The target is the putative transposase YhgA-like domain-containing protein from Nostocales; the sequence shown may be one domain of it.

Target sequence: MIDHDGLFKKLIQNFFIDFIELFFPDISNVLDKDSITFLPQEILTDVRKGEKKIIDVLVQAKYKNETTLFIIHIEHQSYIQKDFSERMFLYFADLFKIYGIPIIPIVIFSHDATVNCATV

Starting binder, a 69-residue minibinder: MELKLKIELGIIKDKKNGEDFWVLLAEIIDEKGKVVIEMFFAEKVSERSEEEFVKDAKEVAEFFLEGLK

Computed backbone of the complex, before any changes:
Amino acid sequence: MIDHDGLFKKLIQNFFIDFIELFFPDISNVLDKDSITFLPQEILTDVRKGEKKIIDVLVQAKYKNETTLFIIHIEHQSYIQKDFSERMFLYFADLFKIYGIPIIPIVIFSHDATVNCATV
Amino acid sequence: MELKLKIELGIIKDKKNGEDFWVLLAEIIDEKGKVVIEMFFAEKVSERSEEEFVKDAKEVAEFFLEGLK
């Protein structure tokens, strides 16, 4: 059985620098690439449901010549669920409460159902 | 205090794989024009229409806007 969750995280890690260079060239020039740290997967409690949720990817970084850290929160959503917007907002609030520094959400949508079911 | 949502839509080409991506930047801005929250969304053009991508991204961003009041 292929560990798709672990493979996805490796792809995000390798893609992250290319992603930033493609989408945010101004940030790429000032981002301290040596500061980039992939944080451990966080387990968050959904206080409204009392359930624990697992965060996909957290990246801590800073700008060159600055000491202020920020966290990039990347979520991959393969199918839009009715509560996704609420989950993202609650994740944002929980992460800010845990880390106390700016949180930047990044959402990557996927809509290819064959990826989830027909992958051989 | 009044917060506003500003969005910008674009397309980025992945030259290595020949894939195009919809990209949306959503900014929540205070009355002084300072960005309070930045959010980014991406999806393969081959998998979603512009309209559907924008709708899904705006739904998330608008939820954030309402939550901040």

Every structure and every binding effect described here comes from computation; none has been measured.

The first variant carries two mutations on the binder's helix: tyrosine in place of Phe53 and arginine in place of Phe64. In the baseline, which is the starting design, Phe53 rests on the target's Phe109, while Phe64 sits among the target's Met88, Phe89, Phe92 and Pro105. The variant is predicted to bind far more weakly, and the baseline stays. The model finds no placement it trusts, so there are no new contacts to read. A likely contributor is the charge that arginine brings into a greasy patch, though the pair was not separated.

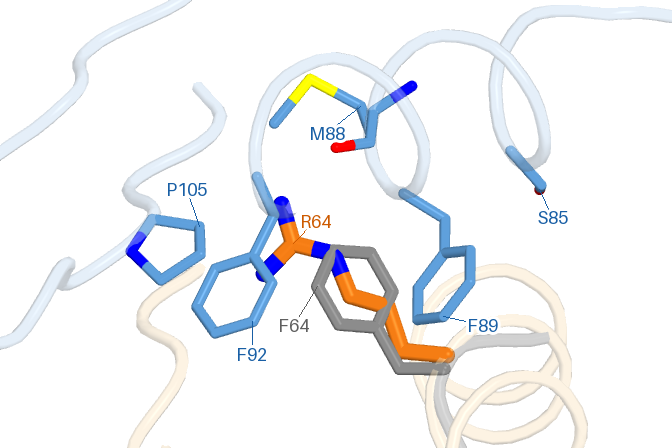
Close-up of arginine in place of Phe64, with the old side chain in gray, the new one in orange and the target's Ser85, Met88, Phe89, Phe92 and Pro105 in blue; the variant is laid onto the earlier design's pose. Each close-up shows one of several predicted models, with close polar atoms joined by dashes; the text counts only contacts that most of the models share.

The next variant changes neighbors on the binder's third strand: leucine in place of Phe40 and glutamine in place of Phe41. Phe40 touches the target's Phe24, Ile104 and Ile106, and its backbone pairs with Pro105 and Val107. Phe41 lies against Val107 and Phe109. With both mutations the binder is predicted to bind far more weakly, so the baseline is unchanged. No reliable pose emerges. Glutamine's polar side chain probably suits the surface of Val107 and Phe109 poorly, but the smaller residue at 40 could also be to blame.

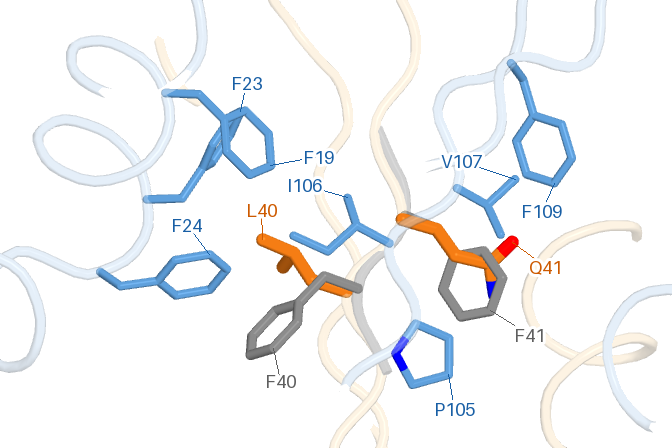
Close-up of leucine in place of Phe40 and glutamine in place of Phe41, laid onto the earlier design's pose, with the target's Phe24, Pro105, Ile106, Val107 and Phe109 among the residues drawn.

Now a single mutation on the same strand: leucine in place of Ala42. The alanine touches the target's Phe23, and its backbone hydrogen-bonds with Val107 and Phe109. This variant is predicted to bind more tightly, and it becomes the baseline. Leu42 keeps the backbone pairing and reaches Phe19, Phe23, Phe24 and Ile108. The larger greasy side chain likely fills space that alanine left open.

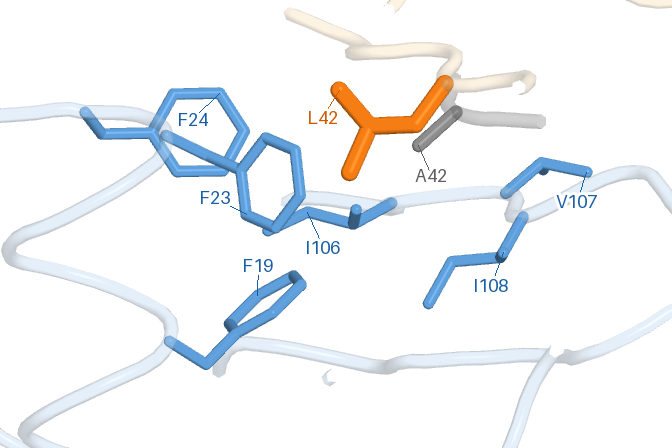
Close-up of leucine in place of Ala42, with the target's Phe19, Phe23, Phe24 and Ile108 among the residues drawn.

On the binder's helix, arginine in place of Glu59 comes next. The glutamate makes only light contact with the target's Ile80, Lys82 and Ser85. The prediction is for far weaker binding, and the baseline stays as it is. Again the model gives no dependable pose. Reversing the charge near the target's Lys82 probably sets two positive groups against each other.

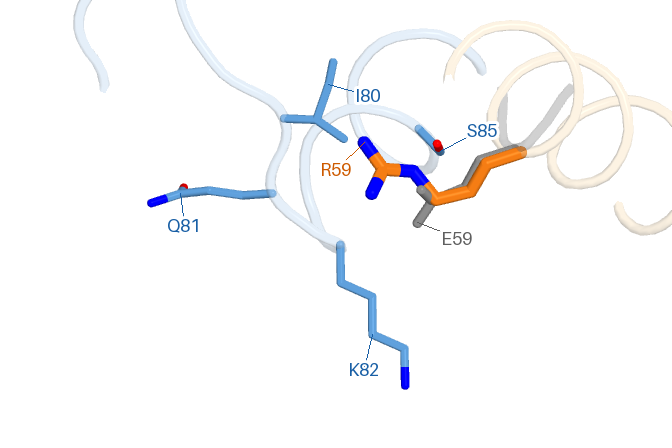
Close-up of arginine in place of Glu59, laid onto the earlier design's pose, with the target's Ile80, Gln81, Lys82 and Ser85.

Another single mutation puts lysine in place of Glu43, at the third strand, where the glutamate lies against the target's Phe109. The variant is predicted to bind far more weakly and is set aside. Lys43 still touches Phe109, but the whole pose shifts and the binder's Asp56 loses its contact with Ile80. Since the local contact survives, the contacts explain little; the loss of the negative charge may be what matters.

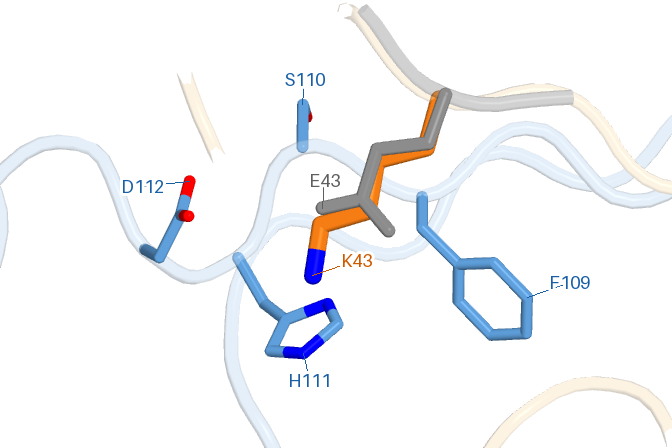
Close-up of lysine in place of Glu43, with the target's Phe109, Ser110, His111 and Asp112.

Three mutations arrive together: glycine in place of Glu43, glutamine in place of Arg48 and leucine in place of Phe64. In the baseline Glu43 touches the target's Phe109, Arg48 grazes His111 from a loop, and Phe64 contacts Met88, Phe89, Phe92 and Pro105. The predicted binding is far weaker, and the baseline holds. Gly43 now only brushes Phe109, Gln48 rests more fully on His111, and Leu64 keeps just Phe89 and Phe92. The pose moves too, and the binder's Asp14 loses Leu22. Less side chain at 43 and 64 probably means less contact, but the trio cannot be split.

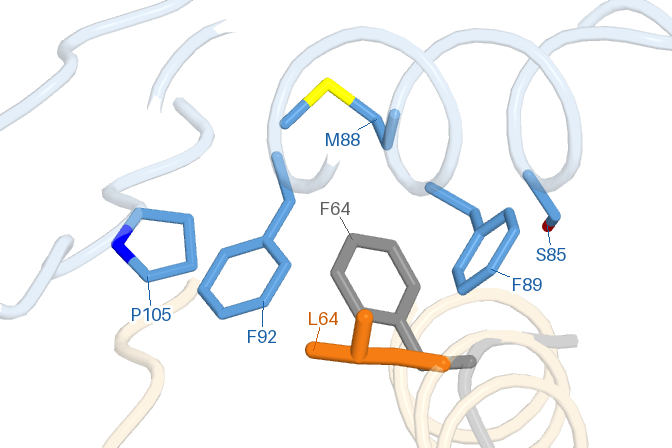
Close-up of leucine in place of Phe64, with the target's Ser85, Met88, Phe89, Phe92 and Pro105.

The following variant has tyrosine in place of Phe41, leucine in place of Phe53 and alanine in place of Val60. Phe41 touches the target's Val107 and Phe109, Phe53 touches Phe109, and Val60, on the helix, touches Phe84 and Ser85. This combination is predicted to bind far more weakly, leaving the baseline in place. The model does not settle on a pose. Trimming both 53 and 60 likely gives up greasy surface, although tyrosine at 41 may share the blame.

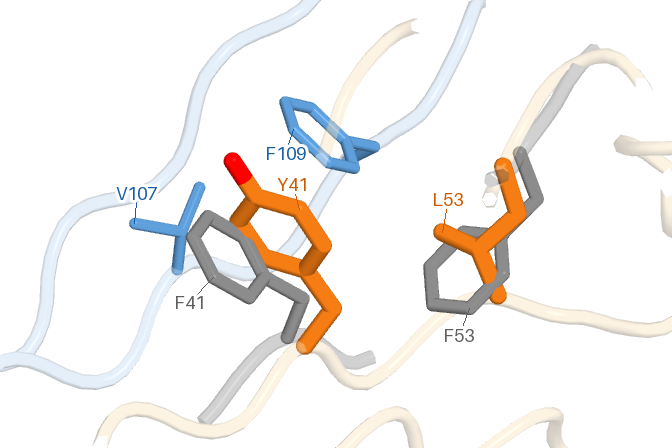
Close-up of tyrosine in place of Phe41 and leucine in place of Phe53, laid onto the earlier design's pose, with the target's Val107 and Phe109.

Next come valine in place of Ile12 on the first strand, tyrosine in place of Phe40 on the third, and tyrosine in place of Phe63 on the helix. Ile12 touches the target's Phe23; Phe40 touches Phe24, Ile104 and Ile106, with backbone bonds to Pro105 and Val107; Phe63 touches Ser85, Glu86 and Phe89. Together they are predicted to bind more tightly, and all three carry forward in the new baseline. Val12 touches Leu22 as well as Phe23, Tyr40 adds Ile27 and keeps its backbone bonds, and Tyr63 holds the same neighbors as before. The binder's Glu38 also gains Ile104. Tyrosine keeps the aromatic ring while adding a polar group, which probably lets it serve at both positions, but no one mutation can claim the gain.

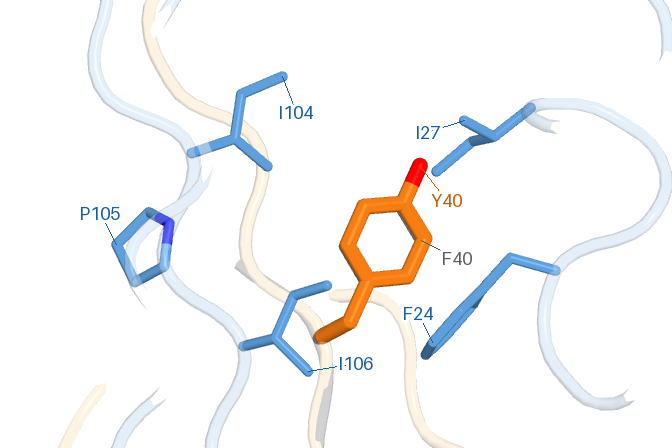
Close-up of tyrosine in place of Phe40, with the target's Phe24, Ile27, Ile104, Pro105 and Ile106.

Lysine in place of Gly10, on the first strand, tests a spot where the glycine has no lasting contact with the target. The variant is predicted to bind about as tightly as the baseline, which is kept. Lys10 only grazes the target's Phe23 and Pro25, while the binder's Glu47 gains a hydrogen bond to Ser110. Contacts this slight probably count for little.

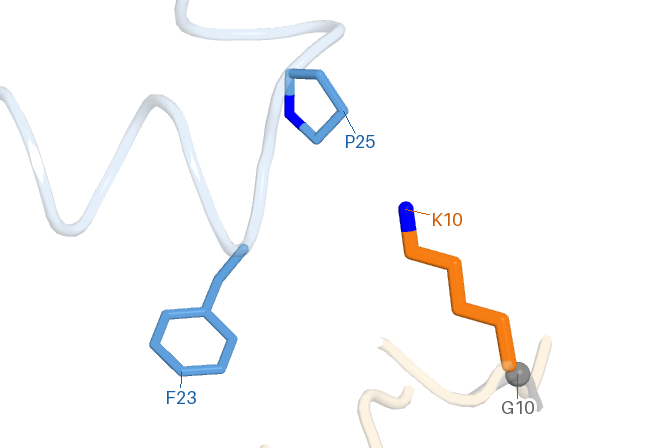
Close-up of lysine in place of Gly10, with the target's Phe23 and Pro25.

Arginine in place of Lys44, at the third strand, is tried alone. The lysine lightly touches the target's Val115. Predicted binding is essentially level with the baseline, and the mutation is not carried forward. Arg44 makes light contact with Asn116, Thr119 and Val120 instead. Both side chains are long and positively charged, which likely explains why so little changes.

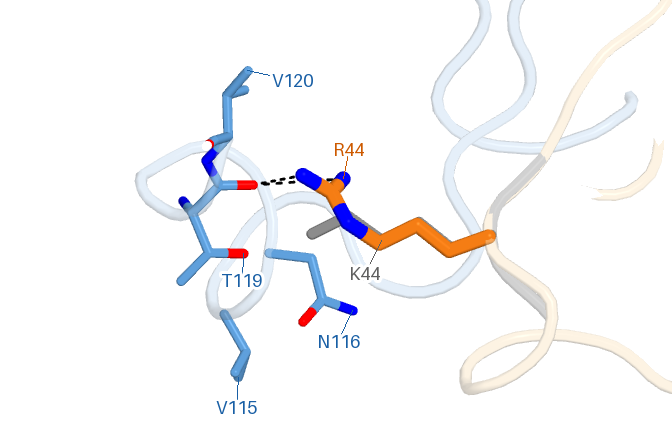
Close-up of arginine in place of Lys44, with the target's Val115, Asn116, Thr119 and Val120.

A further trio combines leucine in place of Val12, glutamate in place of Asp14 and arginine in place of Glu43. Val12 touches the target's Leu22 and Phe23, Asp14 touches Leu22, and Glu43 touches Phe109. The variant is predicted to bind far more weakly, and the baseline remains. No trustworthy pose is found. The charge reversal at 43 is a reasonable suspect, since lysine alone there also does badly, but the two first-strand changes are not cleared.

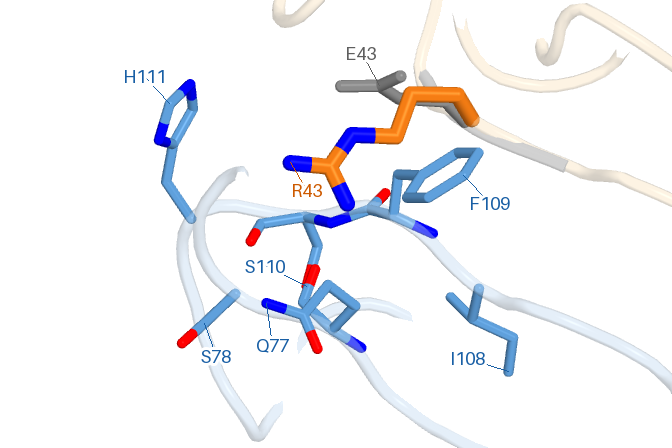
Close-up of arginine in place of Glu43, laid onto the earlier design's pose, with the target's Phe109, Ser110 and His111 among the residues drawn.

Histidine in place of Ile37 and lysine in place of Phe64 form the next pair. Ile37, on the third strand, touches the target's Phe92; Phe64, on the helix, touches Phe92 too, along with Met88, Phe89 and Pro105. Far weaker binding is predicted, and the baseline is retained. The model cannot place the variant with confidence. Both mutations bring polarity to a greasy part of the target, which is probably unfavorable.

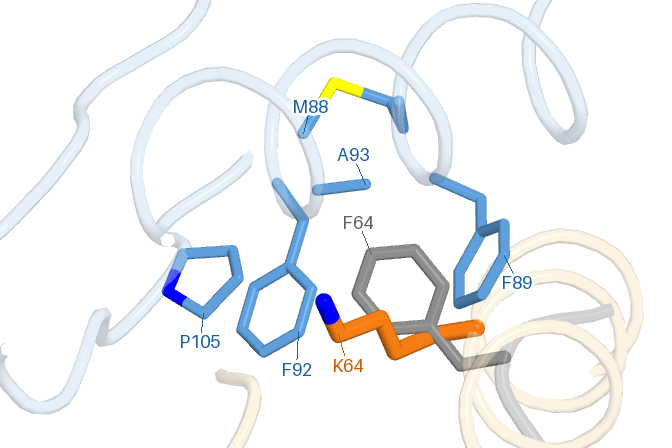
Close-up of lysine in place of Phe64, laid onto the earlier design's pose, with the target's Met88, Phe89, Phe92, Ala93 and Pro105.

Here phenylalanine replaces Leu42 and glutamate replaces Asp56. Leu42 touches the target's Phe19, Phe23, Phe24 and Ile108 and pairs through its backbone with Val107 and Phe109; Asp56, on the helix, touches Ile80 and Phe109. The pair is predicted to bind far more weakly, so neither mutation is kept. No pose is reliable. Both new side chains are larger than the old ones, and one or both may simply not fit.

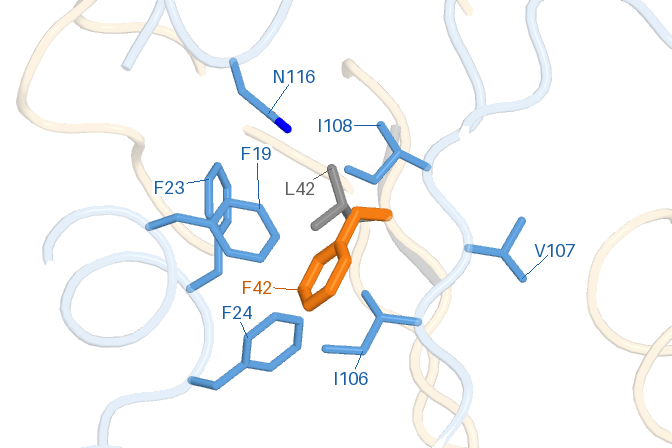
Close-up of phenylalanine in place of Leu42, laid onto the earlier design's pose, with the target's Phe19, Phe23, Phe24 and Ile108 among the residues drawn.

Tryptophan in place of Lys16 is a lone mutation in a loop, where the lysine just grazes the target's Val120. It is predicted to bind far more weakly, and the baseline keeps its lysine. The pose is again uncertain. The missing positive charge may be part of the reason, though so light a contact does not explain so large a loss.

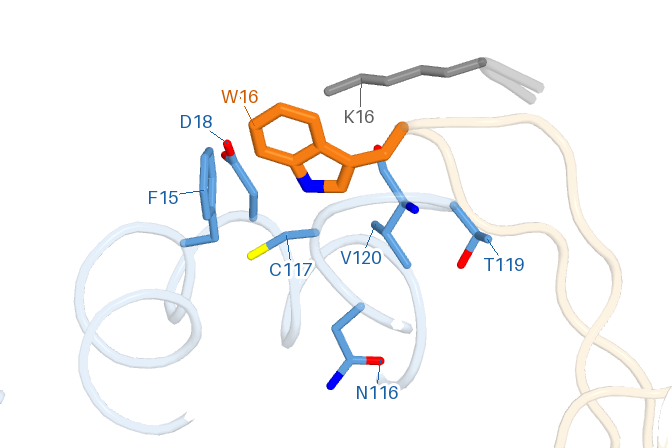
Close-up of tryptophan in place of Lys16, laid onto the earlier design's pose, with the target's Asp18, Asn116, Thr119 and Val120 among the residues drawn.

Position 59 returns, with aspartate in place of Glu59. In the current baseline the glutamate touches the target's Ser85 lightly. The variant is predicted to bind about equally well, and Glu59 stays. Asp59 hydrogen-bonds to Ser85 through its backbone, not its side chain. The negative charge is preserved, which probably accounts for the contrast with arginine here.

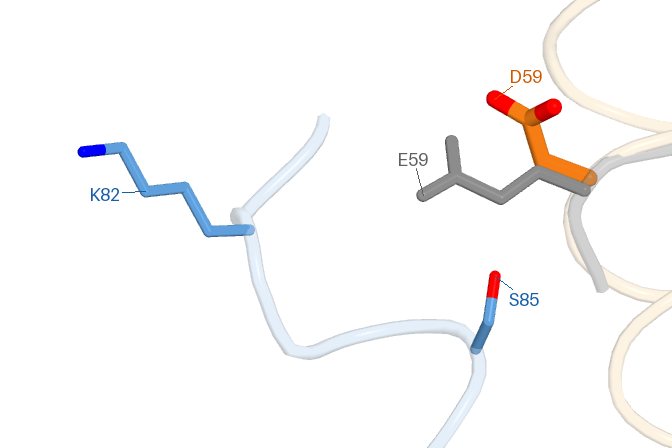
Close-up of aspartate in place of Glu59, with the target's Lys82 and Ser85.

Another trio has methionine in place of Lys13, isoleucine in place of Lys16 and glutamate in place of Phe64. Lys13 grazes the target's Leu22, Lys16 grazes Val120, and Phe64 touches Met88, Phe89, Phe92 and Pro105. It is predicted to bind far more weakly; the baseline is unaltered. The model offers no firm pose. A negative charge among those greasy residues is likely harmful, yet the loss of two lysines may also contribute.

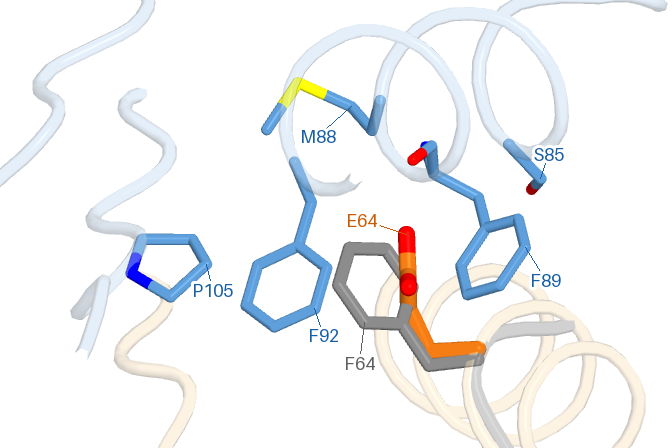
Close-up of glutamate in place of Phe64, laid onto the earlier design's pose, with the target's Ser85, Met88, Phe89, Phe92 and Pro105.

Leucine in place of Ile37 looks like a small change on the third strand, where the isoleucine rests on the target's Phe92. Predicted binding is far weaker, and Ile37 is kept. The pose shifts, contact with Phe92 disappears, and Leu37 only skims Val107. The two side chains are equally greasy but branch at different points, so shape is the likelier issue.

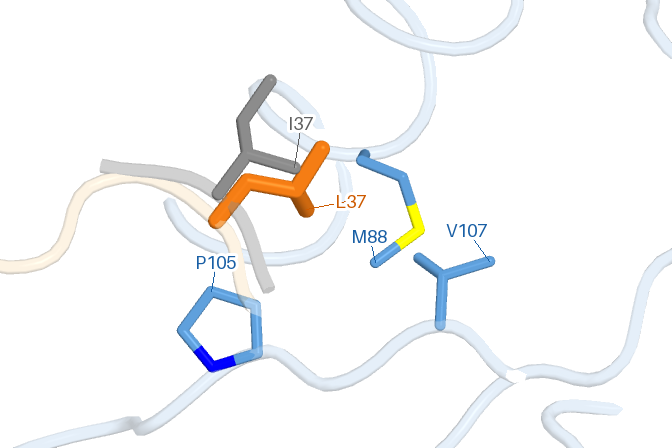
Close-up of leucine in place of Ile37, with the old binder laid onto the new pose and the target's Met88, Pro105 and Val107 drawn.

Three more mutations share a variant: valine in place of Phe21 on the second strand, tryptophan in place of Phe53 and tyrosine in place of Val60 on the helix. Phe21 touches the target's Phe23, Phe53 touches Phe109, and Val60 touches Phe84 and Ser85. The variant is predicted to bind far more weakly, and the baseline stands. No confident contacts remain to compare. Side-chain size changes at all three places, so a poorer fit is plausible, with no way to tell where it begins.

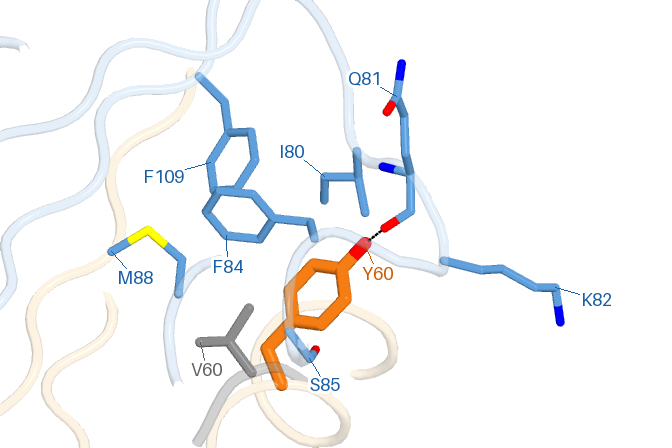
Close-up of tyrosine in place of Val60, with the target's Ile80, Lys82, Phe84 and Ser85 among the residues drawn.

Two arginines come together, in place of Lys16 and Lys44. In the baseline Lys16 grazes the target's Val120 and Lys44 grazes Val115. The variant is predicted to bind more tightly, and both mutations enter the baseline. Arg16 now rests on Leu22 and its side chain hydrogen-bonds to the backbone of Val120; Arg44 lightly touches Thr119 and Val120. Val12 loses Leu22 and Leu42 loses Ile108, so the gain is not uniform. Because arginine at 44 alone changes little, Arg16 probably matters more, though it was never tried by itself.

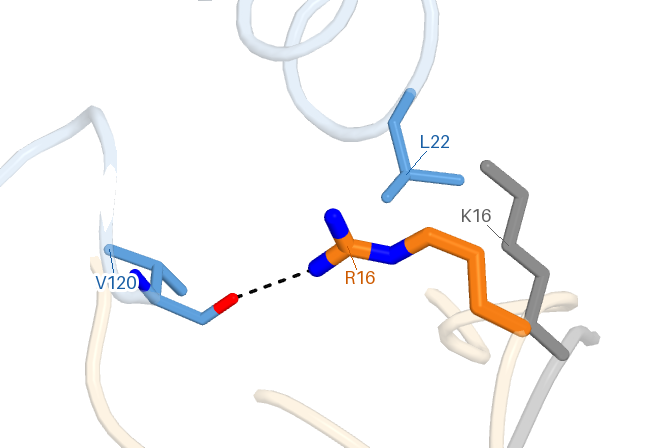
Close-up of arginine in place of Lys16, with the target's Leu22 and Val120.

That variant is the overall best, and it is predicted to bind far more tightly than the starting design. It differs from the start by Val12, Arg16, Tyr40, Leu42, Arg44 and Tyr63.

Final binder: MELKLKIELGIVKDKRNGEDFWVLLAEIIDEKGKVVIEMYFLERVSERSEEEFVKDAKEVAEYFLEGLK

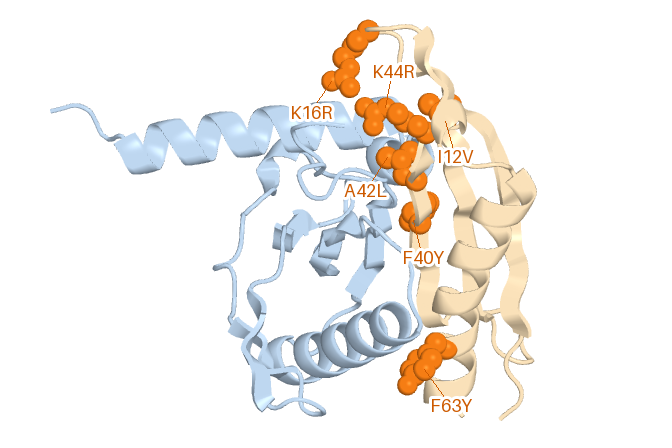
The whole final complex, with the target in pale blue, the binder in pale orange and the side chains that differ from the start as orange spheres.

Taken together, the predictions favor a binder that lays a greasy third strand along the target's Ile104 to Phe109 and sets a helix against Phe84 to Phe92. On the strand, position 42 wants a mid-sized greasy side chain: leucine beats alanine, while phenylalanine fails in company with another change. Position 37 wants isoleucine, since even leucine alone is costly. Position 40 accepts tyrosine, and 41 is best left as phenylalanine, though its replacements were only tested in groups.

On the helix, Phe53 and Phe64 are worth keeping. Every group that replaces either one does far worse, and for Phe64 that includes arginine, lysine, glutamate and leucine, yet no test isolates them. Val60 carries the same advice and the same doubt. Tyrosine is tolerated at 63.

Charge matters at the edges. Position 59 favors a negative side chain, glutamate or aspartate, near the target's Lys82, and position 43 favors glutamate. Position 16 appears to want a positive one, most likely arginine, beside Leu22 and Val120. Positions 10 and 44 have little influence. What to avoid is charge in the greasy center, reversed charge at 43 or 59, and a bulky aromatic at 16.